A nanobody against ribosomal RNA small subunit methyltransferase G

Let us begin with the surface our nanobody covers: a patch of helices and loops, mixing hydrophobic and charged side chains, on ribosomal RNA small subunit methyltransferase G from Nautiliales.

Here is the target: MNKFDIFTNELLKWNKVHKFTNYKTPEEIREQIEDSLYPLEKIKHYKTALDIGTGAGFPGLVLAIAMPETKWYLVEPLKKRYSFLNYMKIKLNLDNVKIVPSRLEKADIDPVELITTRAVMPTSKIIEISRPYLEKNGKILLYKGSNALEELKEAKVNAEIISKGNRNYIFIKDI

And here is the starting nanobody: QVQLQESGGGLVQAGGSLRLSCAASGNTYLLYYMGWYRQAPGKEREFVAAIYIDGSTNYADSVKGRFTISRDNAKNTVYLQMNSLKPEDTAVYYCASIGLGYWGQGTQVTVSS

Co-folded model of the target and the binder:
């Protein structure tokens, strides 16, 4: 049983007890894993990365599993959520993961090469809160729905977009 | 879903060379970090070499300078060029999508003295 099967089974168990995601079937969780992984063909190797608002594991935990040579900071302030993330770190033996149980603005993390997020917040706000945590030439990867283009225009940033259906994966550089 | 199939194993004399191939089919975004592991009889499976989609590589100390990993992203194929082979390189060699739990069936490499 691979690490994503274990993650899927454990998330279903925890949803039954804690009700912190609406995913009720393995297929729904698998779709979220595939969504998290889809932009990987465009991601070079990074030494350090940070995920804002990892929640139940998306995209940050999924990416950390797939990128075992990258140090991942999973920033998540809600106790039920970071407790689950810490449980999965231990169960999957993810030595490359550090769970940071705070809001990003209060985190004590040295700047990283890649910041990811699926958080529901405007692109300009994501850039603002990310700037202190981003290395020179670092990049931001956003997981967005159908409003991505409009938000991107307002932010006036150098970006590349990859789309799949209603999903948009936005790579922002030169911040 | 990805399937991995190794080829190119066989019997070779010490000092010789072999080139292993790993053909991948399925979802290409699952091929981000690919590699080779090996398992000799009675031993645990051990890391040999790995390659990211951008071409950057990692090697086990025991094979550095002798083995070269490469990939052809257009063909979804990963290669392991093994030079200066030693009897201790004898093992079943496995291709893997590292971290994601996808493995090939393995190909036997036997190095005779």
């Amino acid at each position: 049983m691979n690490k994503f099967d274990i993650f899927t089974n454990e998330l279903l168990k925890w949803n039954k007890v804690h009700k912190f995601t609406n995913y009720k079937t393995p297929e729904e969780i698998r779709e979220q894993i595939e969504d998290s992984l889809y932009p990987l063909e465009k991601i070079k190797h990074y030494k350090t990365a940070l995920d804002i608002g990892t929640g139940a594991g998306f995209p940050g935990l999924v990416l950390a599993i797939a990128m075992p040579e990258t140090k991942w900071y999973l920033v998540e302030p809600l106790k039920k959520r970071y407790s689950f993330l810490n449980y999965m770190k231990i169960k999957l033996n993810l030595d490359n993961v550090k769970i940071v149980p705070s809001r990003l603005e209060k985190a004590d993390i040295d700047p990283v090469e890649l910041i990811t997020t699926r958080a529901v917040m405007p692109t300009s706000k994501i850039i603002e809160i990310s700037r202190p945590y981003l290395e020179k030439n670092g990049k931001i990867l956003l997981y967005k729905g159908s409003n991505a283009l409009e938000e991107l225009k307002e932010a006036k940033v150098n970006a590349e977009i990859i789309s799949k259906g209603n999903r948009n994966y936005i790579f922002i550089k030169d911040i | 879903q990805v399937q991995l199939q190794e080829s190119g194993g066989g019997l070779v004399q010490a000092g010789g060379s072999l080139r292993l191939s790993c053909a991948a089919s399925g979802n290409t975004y699952l091929l981000y970090y690919m590699g080779w592991y090996r398992q000799a009889p009675g031993k645990e499976r051990e890391f040999v070499a790995a390659i990211y989609i951008d071409g950057s590589t990692n090697y086990a100390d025991s094979v550095k300078g002798r083995f070269t990993i490469s990939r052809d992203n257009a063909k979804n194929t990963v290669y392991l060029q093994m030079n200066s082979l030693k009897p201790e390189d004898t093992a079943v060699y496995y291709c893997a999508s590292i971290g994601l739990g996808y493995w090939g069936q393995g190909t036997q490499v036997t190095v005779s003295s």

Every structure and binding effect we discuss is computed, not measured. Numbering runs sequentially along each chain, without an antibody scheme. Each variant is built on and compared with the best design so far, which we call the reference.

1. The predicted effect of Y29K+Y32F on binding is severely detrimental. In the binder's CDR1, Tyr29 rests against target Leu37 and Tyr38, while Tyr32 covers target Leu40, Ile43 and Met67 and hydrogen-bonds to the Lys44 backbone. The variant gives up a ring and a hydrogen bond, but it cannot be placed reliably, and we cannot apportion the blame.

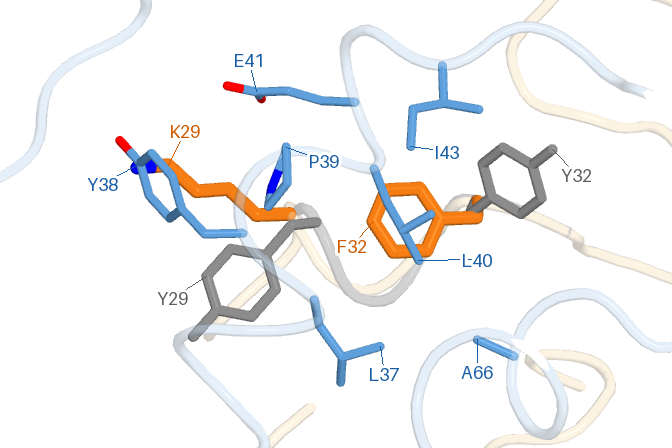
Y29K+Y32F laid onto the reference pose near target Leu37, Tyr38 and Leu40, with old side chains gray, new ones orange and target residues blue. Each close-up shows one of several predicted models, with close polar atoms joined by dashes; the description keeps to bonds found in a majority of the models.

2. There is reason to expect that I53R makes binding stronger. In CDR2, Ile53 leans on target Glu41. Arginine keeps that contact and adds a hydrogen bond to the target's Leu40 backbone, while binder Tyr29 gains a backbone hydrogen bond with Glu41. A long, positive donor plausibly suits this acidic neighborhood. This becomes the reference.

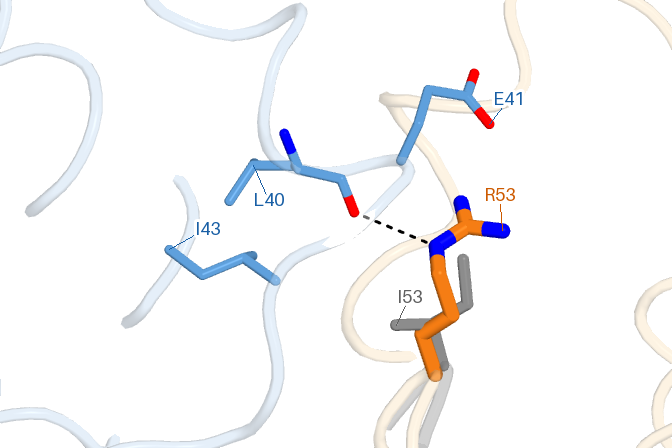
I53R beside target Leu40, Glu41 and Ile43.

3. With Y32L+L100I, the modelled grip tightens. Binder Leu32 retains only target Leu40 and Ile43, and CDR1 loses its hydrogen bonds to Lys44 and Glu41. In CDR3, however, Ile100 keeps target Phe4 and Ala66, trades Ile65 for Asn2, and bonds backbone to backbone with Lys3. Binder Leu30 also reaches Phe4, and binder Tyr102 hydrogen-bonds to Asn2. These gains may outweigh the losses, and we carry both mutations forward.

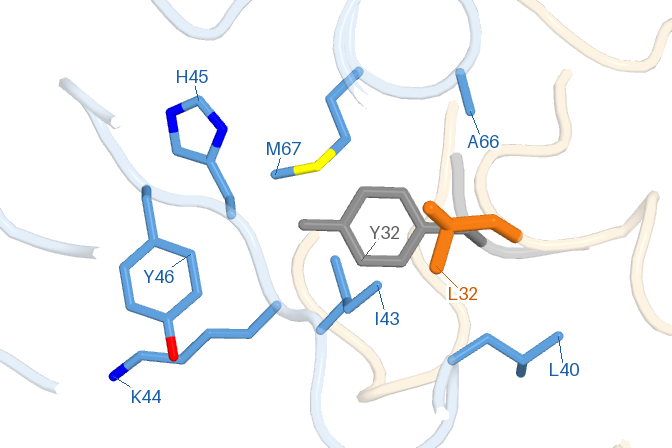
Y32L among target Leu40, Ile43, Lys44 and Met67.

4. Applied to this binder, G99W is predicted to be highly detrimental. Gly99 in CDR3 just grazes target Lys3, Ile65 and Pro68. With tryptophan, no dependable binding mode emerges, perhaps because the ring has no room or the loop needs glycine's flexibility.

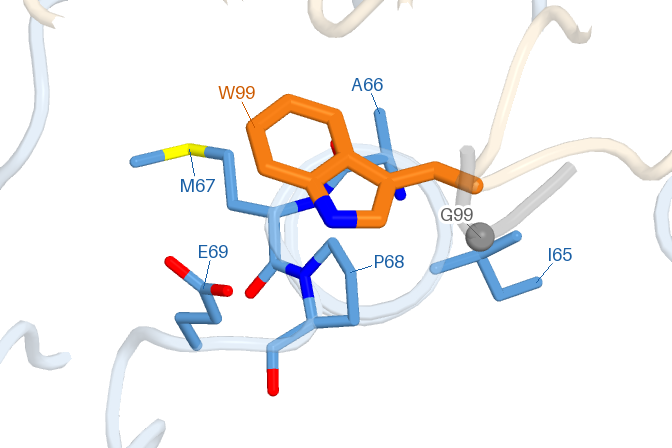
G99W laid onto the reference pose near target Ile65, Ala66 and Pro68.

5. The computed effect of G101S is strongly unfavorable. Binder Gly101 only brushes target Asn2, yet the serine variant has no trustworthy placement. The contacts do not explain this; CDR3 may need a backbone shape that glycine adopts more easily.

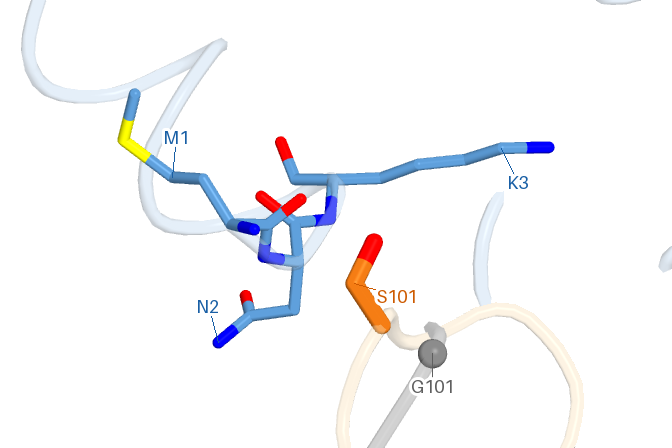
G101S laid onto the reference pose near target Met1, Asn2 and Lys3.

6. We can expect L32P+Y102F to weaken binding. Binder Pro32 holds target Leu40 but loses Ile43, and binder Phe102 still meets target Asn2 but lacks the hydroxyl that bonded to it. New hydrogen bonds from binder Tyr52 and Asp54 to target His45 apparently do not compensate.

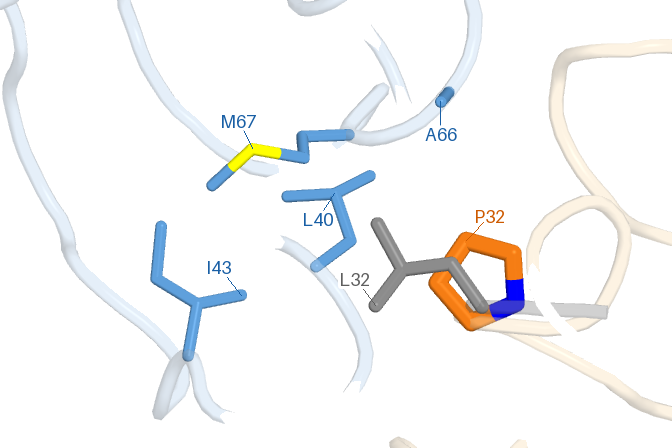
L32P beside target Leu40, Ile43 and Met67.

7. The predicted grip of the Y33F+Y102F variant loosens sharply. In the reference, binder Tyr33 lies against target Pro68 and hydrogen-bonds to Glu69, while binder Tyr102 bonds to target Asn2. Removing both hydroxyls leaves the complex uncertain. The previous variant kept a defined position with Y102F, so suspicion falls on Tyr33, though we never see it changed alone.

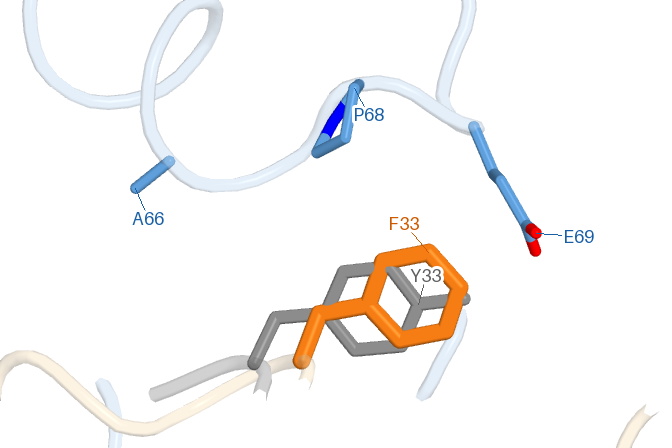
Y33F near target Ala66, Pro68 and Glu69.

8. In this binder, Y33D+Y52F is predicted to be very damaging. Binder Tyr33 normally meets target Pro68 and Glu69, and binder Tyr52 meets target His45. The variant finds no convincing fit. Aspartate removes a ring and could repel Glu69, but the lost Tyr52 hydroxyl may matter too.

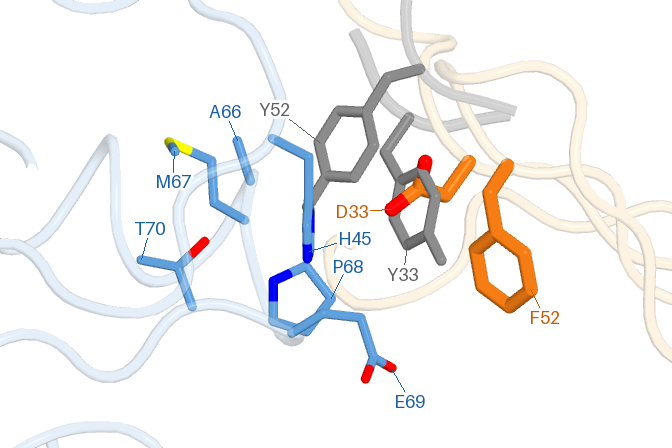
Y33D+Y52F near target His45, Pro68 and Glu69.

9. The modelled effect of S56H+I98V is favorable. Binder Ser56 scarcely reaches target His45, whereas histidine settles against it. Binder Ile98 presses on target Pro68, which the smaller valine only skims. Elsewhere, binder Leu32 gains target Met67 and binder Asp54 hydrogen-bonds to the His45 backbone, although binder Tyr102 loses its bond to target Asn2. Either mutation could be responsible, and both enter the reference.

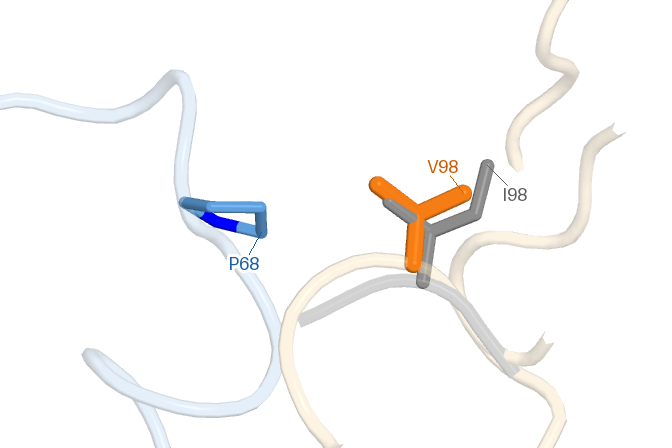
I98V beside target Pro68.

10. There is reason to expect that N58Y makes binding weaker. Asn58 in CDR2 hydrogen-bonds to target Glu69; tyrosine still touches that residue but bonds to target His45 instead. Binder Leu32 loses target Ile43, and binder Arg53 shifts from target Leu40 to Glu41. The larger ring may nudge the nanobody off the hydrophobic patch.

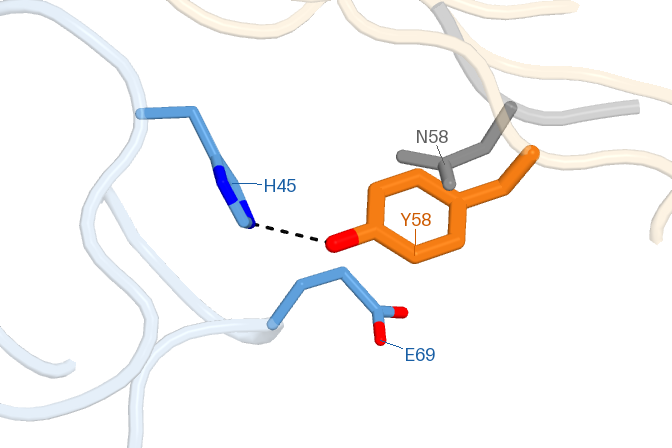
N58Y with target His45 and Glu69.

11. With Y29W+G99L, the computed grip loosens greatly. By now binder Tyr29 hydrogen-bonds to target Glu34, and binder Gly99 still sits close to target Lys3, Ile65 and Pro68. Enlarging both leaves no reliable arrangement. This fits a need for glycine at 99, though Trp29 may contribute.

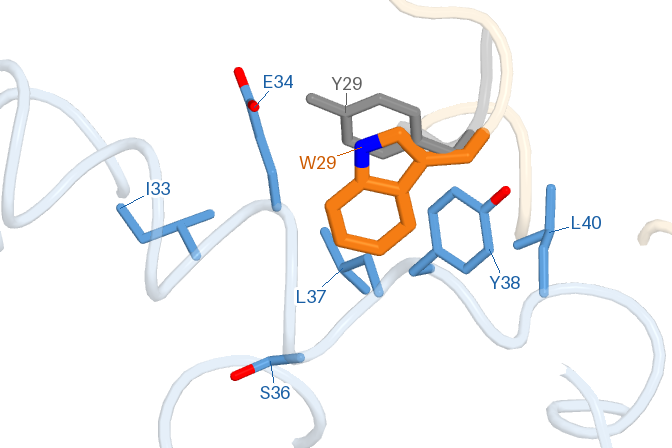
Y29W laid onto the reference pose near target Glu34, Leu37 and Tyr38.

12. Applied to the reference, N27Q+L32E is predicted to harm binding severely. Binder Asn27 has only a glancing contact with target Glu34, and glutamine finds no lasting partner. Binder Glu32 keeps target Leu40 but loses Ile43 and Met67, and binder Tyr29 loses its bond to Glu34. Placing a charge against hydrophobic side chains is the likelier cause.

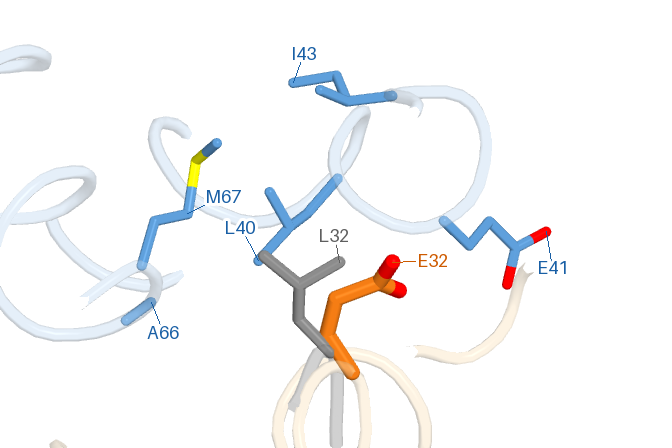
L32E among target Leu40, Glu41, Ile43 and Met67.

13. The expected effect of Y29V+H56Q is detrimental. Binder Val29 touches target Leu37, giving up tyrosine's hold on Glu34, while binder Gln56 stays against target His45. Binder Tyr102 regains its bond to target Asn2, but binder Leu32 loses target Ile43 and Met67, and binder Arg53 leaves Leu40. That thinner hydrophobic coverage may explain the decline.

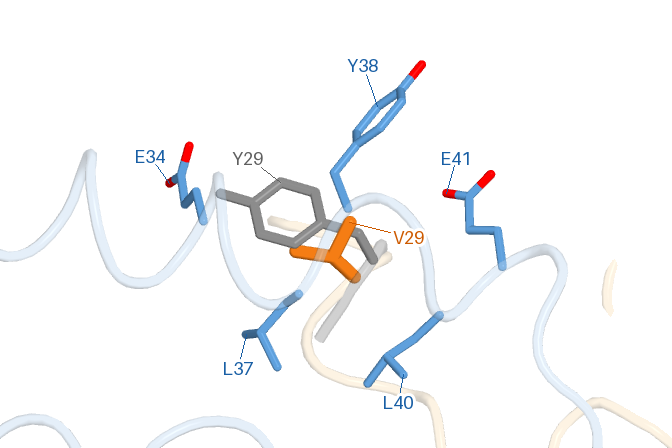
Y29V near target Glu34, Leu37 and Tyr38.

14. We can expect V98I+I100E to make binding much weaker. Binder Ile98 only grazes target Pro68. Binder Glu100 keeps the backbone bond to target Lys3 but loses Asn2 and brings a charge against Phe4 and Ala66. Binder Tyr29 and Arg53 also lose packing, against target Glu34 and Leu40 respectively. This pair alone cannot tell us which mutation matters.

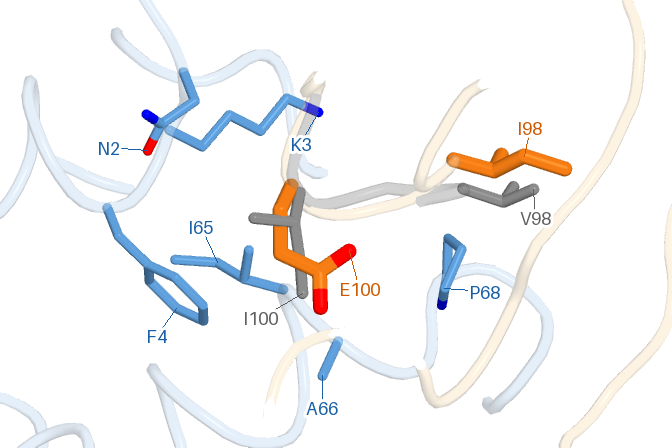
V98I+I100E near target Phe4, Ala66 and Pro68.

15. With I100E alone, the predicted grip loosens drastically. Again, the backbone bond to target Lys3 and the contacts with Phe4 and Ala66 survive, while Asn2 is lost. So this mutation is enough to do the damage, probably because a carboxylate pays heavily for shedding water against a nonpolar surface.

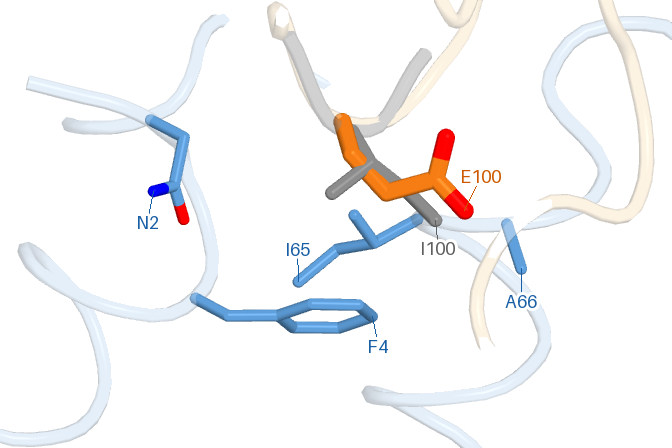
I100E beside target Asn2, Phe4 and Ala66.

16. Applied to this binder, N58R is predicted to be roughly neutral. Arginine replaces asparagine's hydrogen bond to target Glu69 with a salt bridge. The cost of desolvating and ordering a long side chain may offset the attraction, and the reference keeps Asn58.

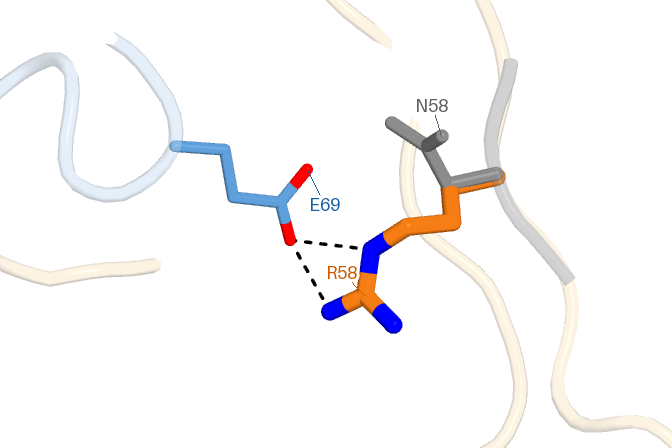
N58R beside target Glu69.

Our best design therefore carries Y32L+I53R+S56H+I98V+L100I. It is predicted to bind far better than the start, with a confidently modelled interface.

Here is its sequence: QVQLQESGGGLVQAGGSLRLSCAASGNTYLLLYMGWYRQAPGKEREFVAAIYRDGHTNYADSVKGRFTISRDNAKNTVYLQMNSLKPEDTAVYYCASVGIGYWGQGTQVTVSS

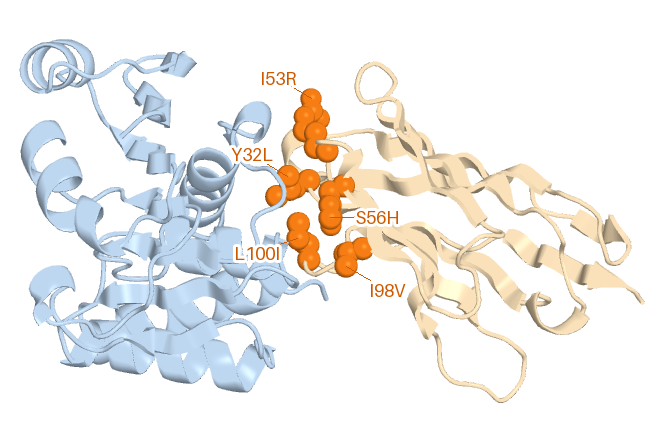
The final complex, with the target pale blue, the binder pale orange and side chains that differ from the start as orange spheres.

So what does this target want? The predictions favor two aliphatic anchors on the binder: leucine at 32 against target Leu40, Ile43 and Met67, and isoleucine at 100 against target Phe4 and Ala66, with its backbone bonded to Lys3.

Around these anchors, they favor side chains that can both pack and hydrogen-bond. Binder Tyr29 engages target Glu34, binder Tyr33 and Asn58 engage target Glu69, and arginine serves about equally at 58. Binder Tyr52, Asp54 and His56 gather around target His45, while binder Arg53 and Tyr102 cover target Leu40 and Asn2, respectively. Several of these preferences rest on paired mutations, so we should hold them loosely.

Finally, the predictions argue against negative charge at either anchor, tyrosine at 58, stripping the hydroxyls from binder Tyr33 and Tyr102 together, and replacing the CDR3 glycines at 99 and 101, however little those glycines touch the target.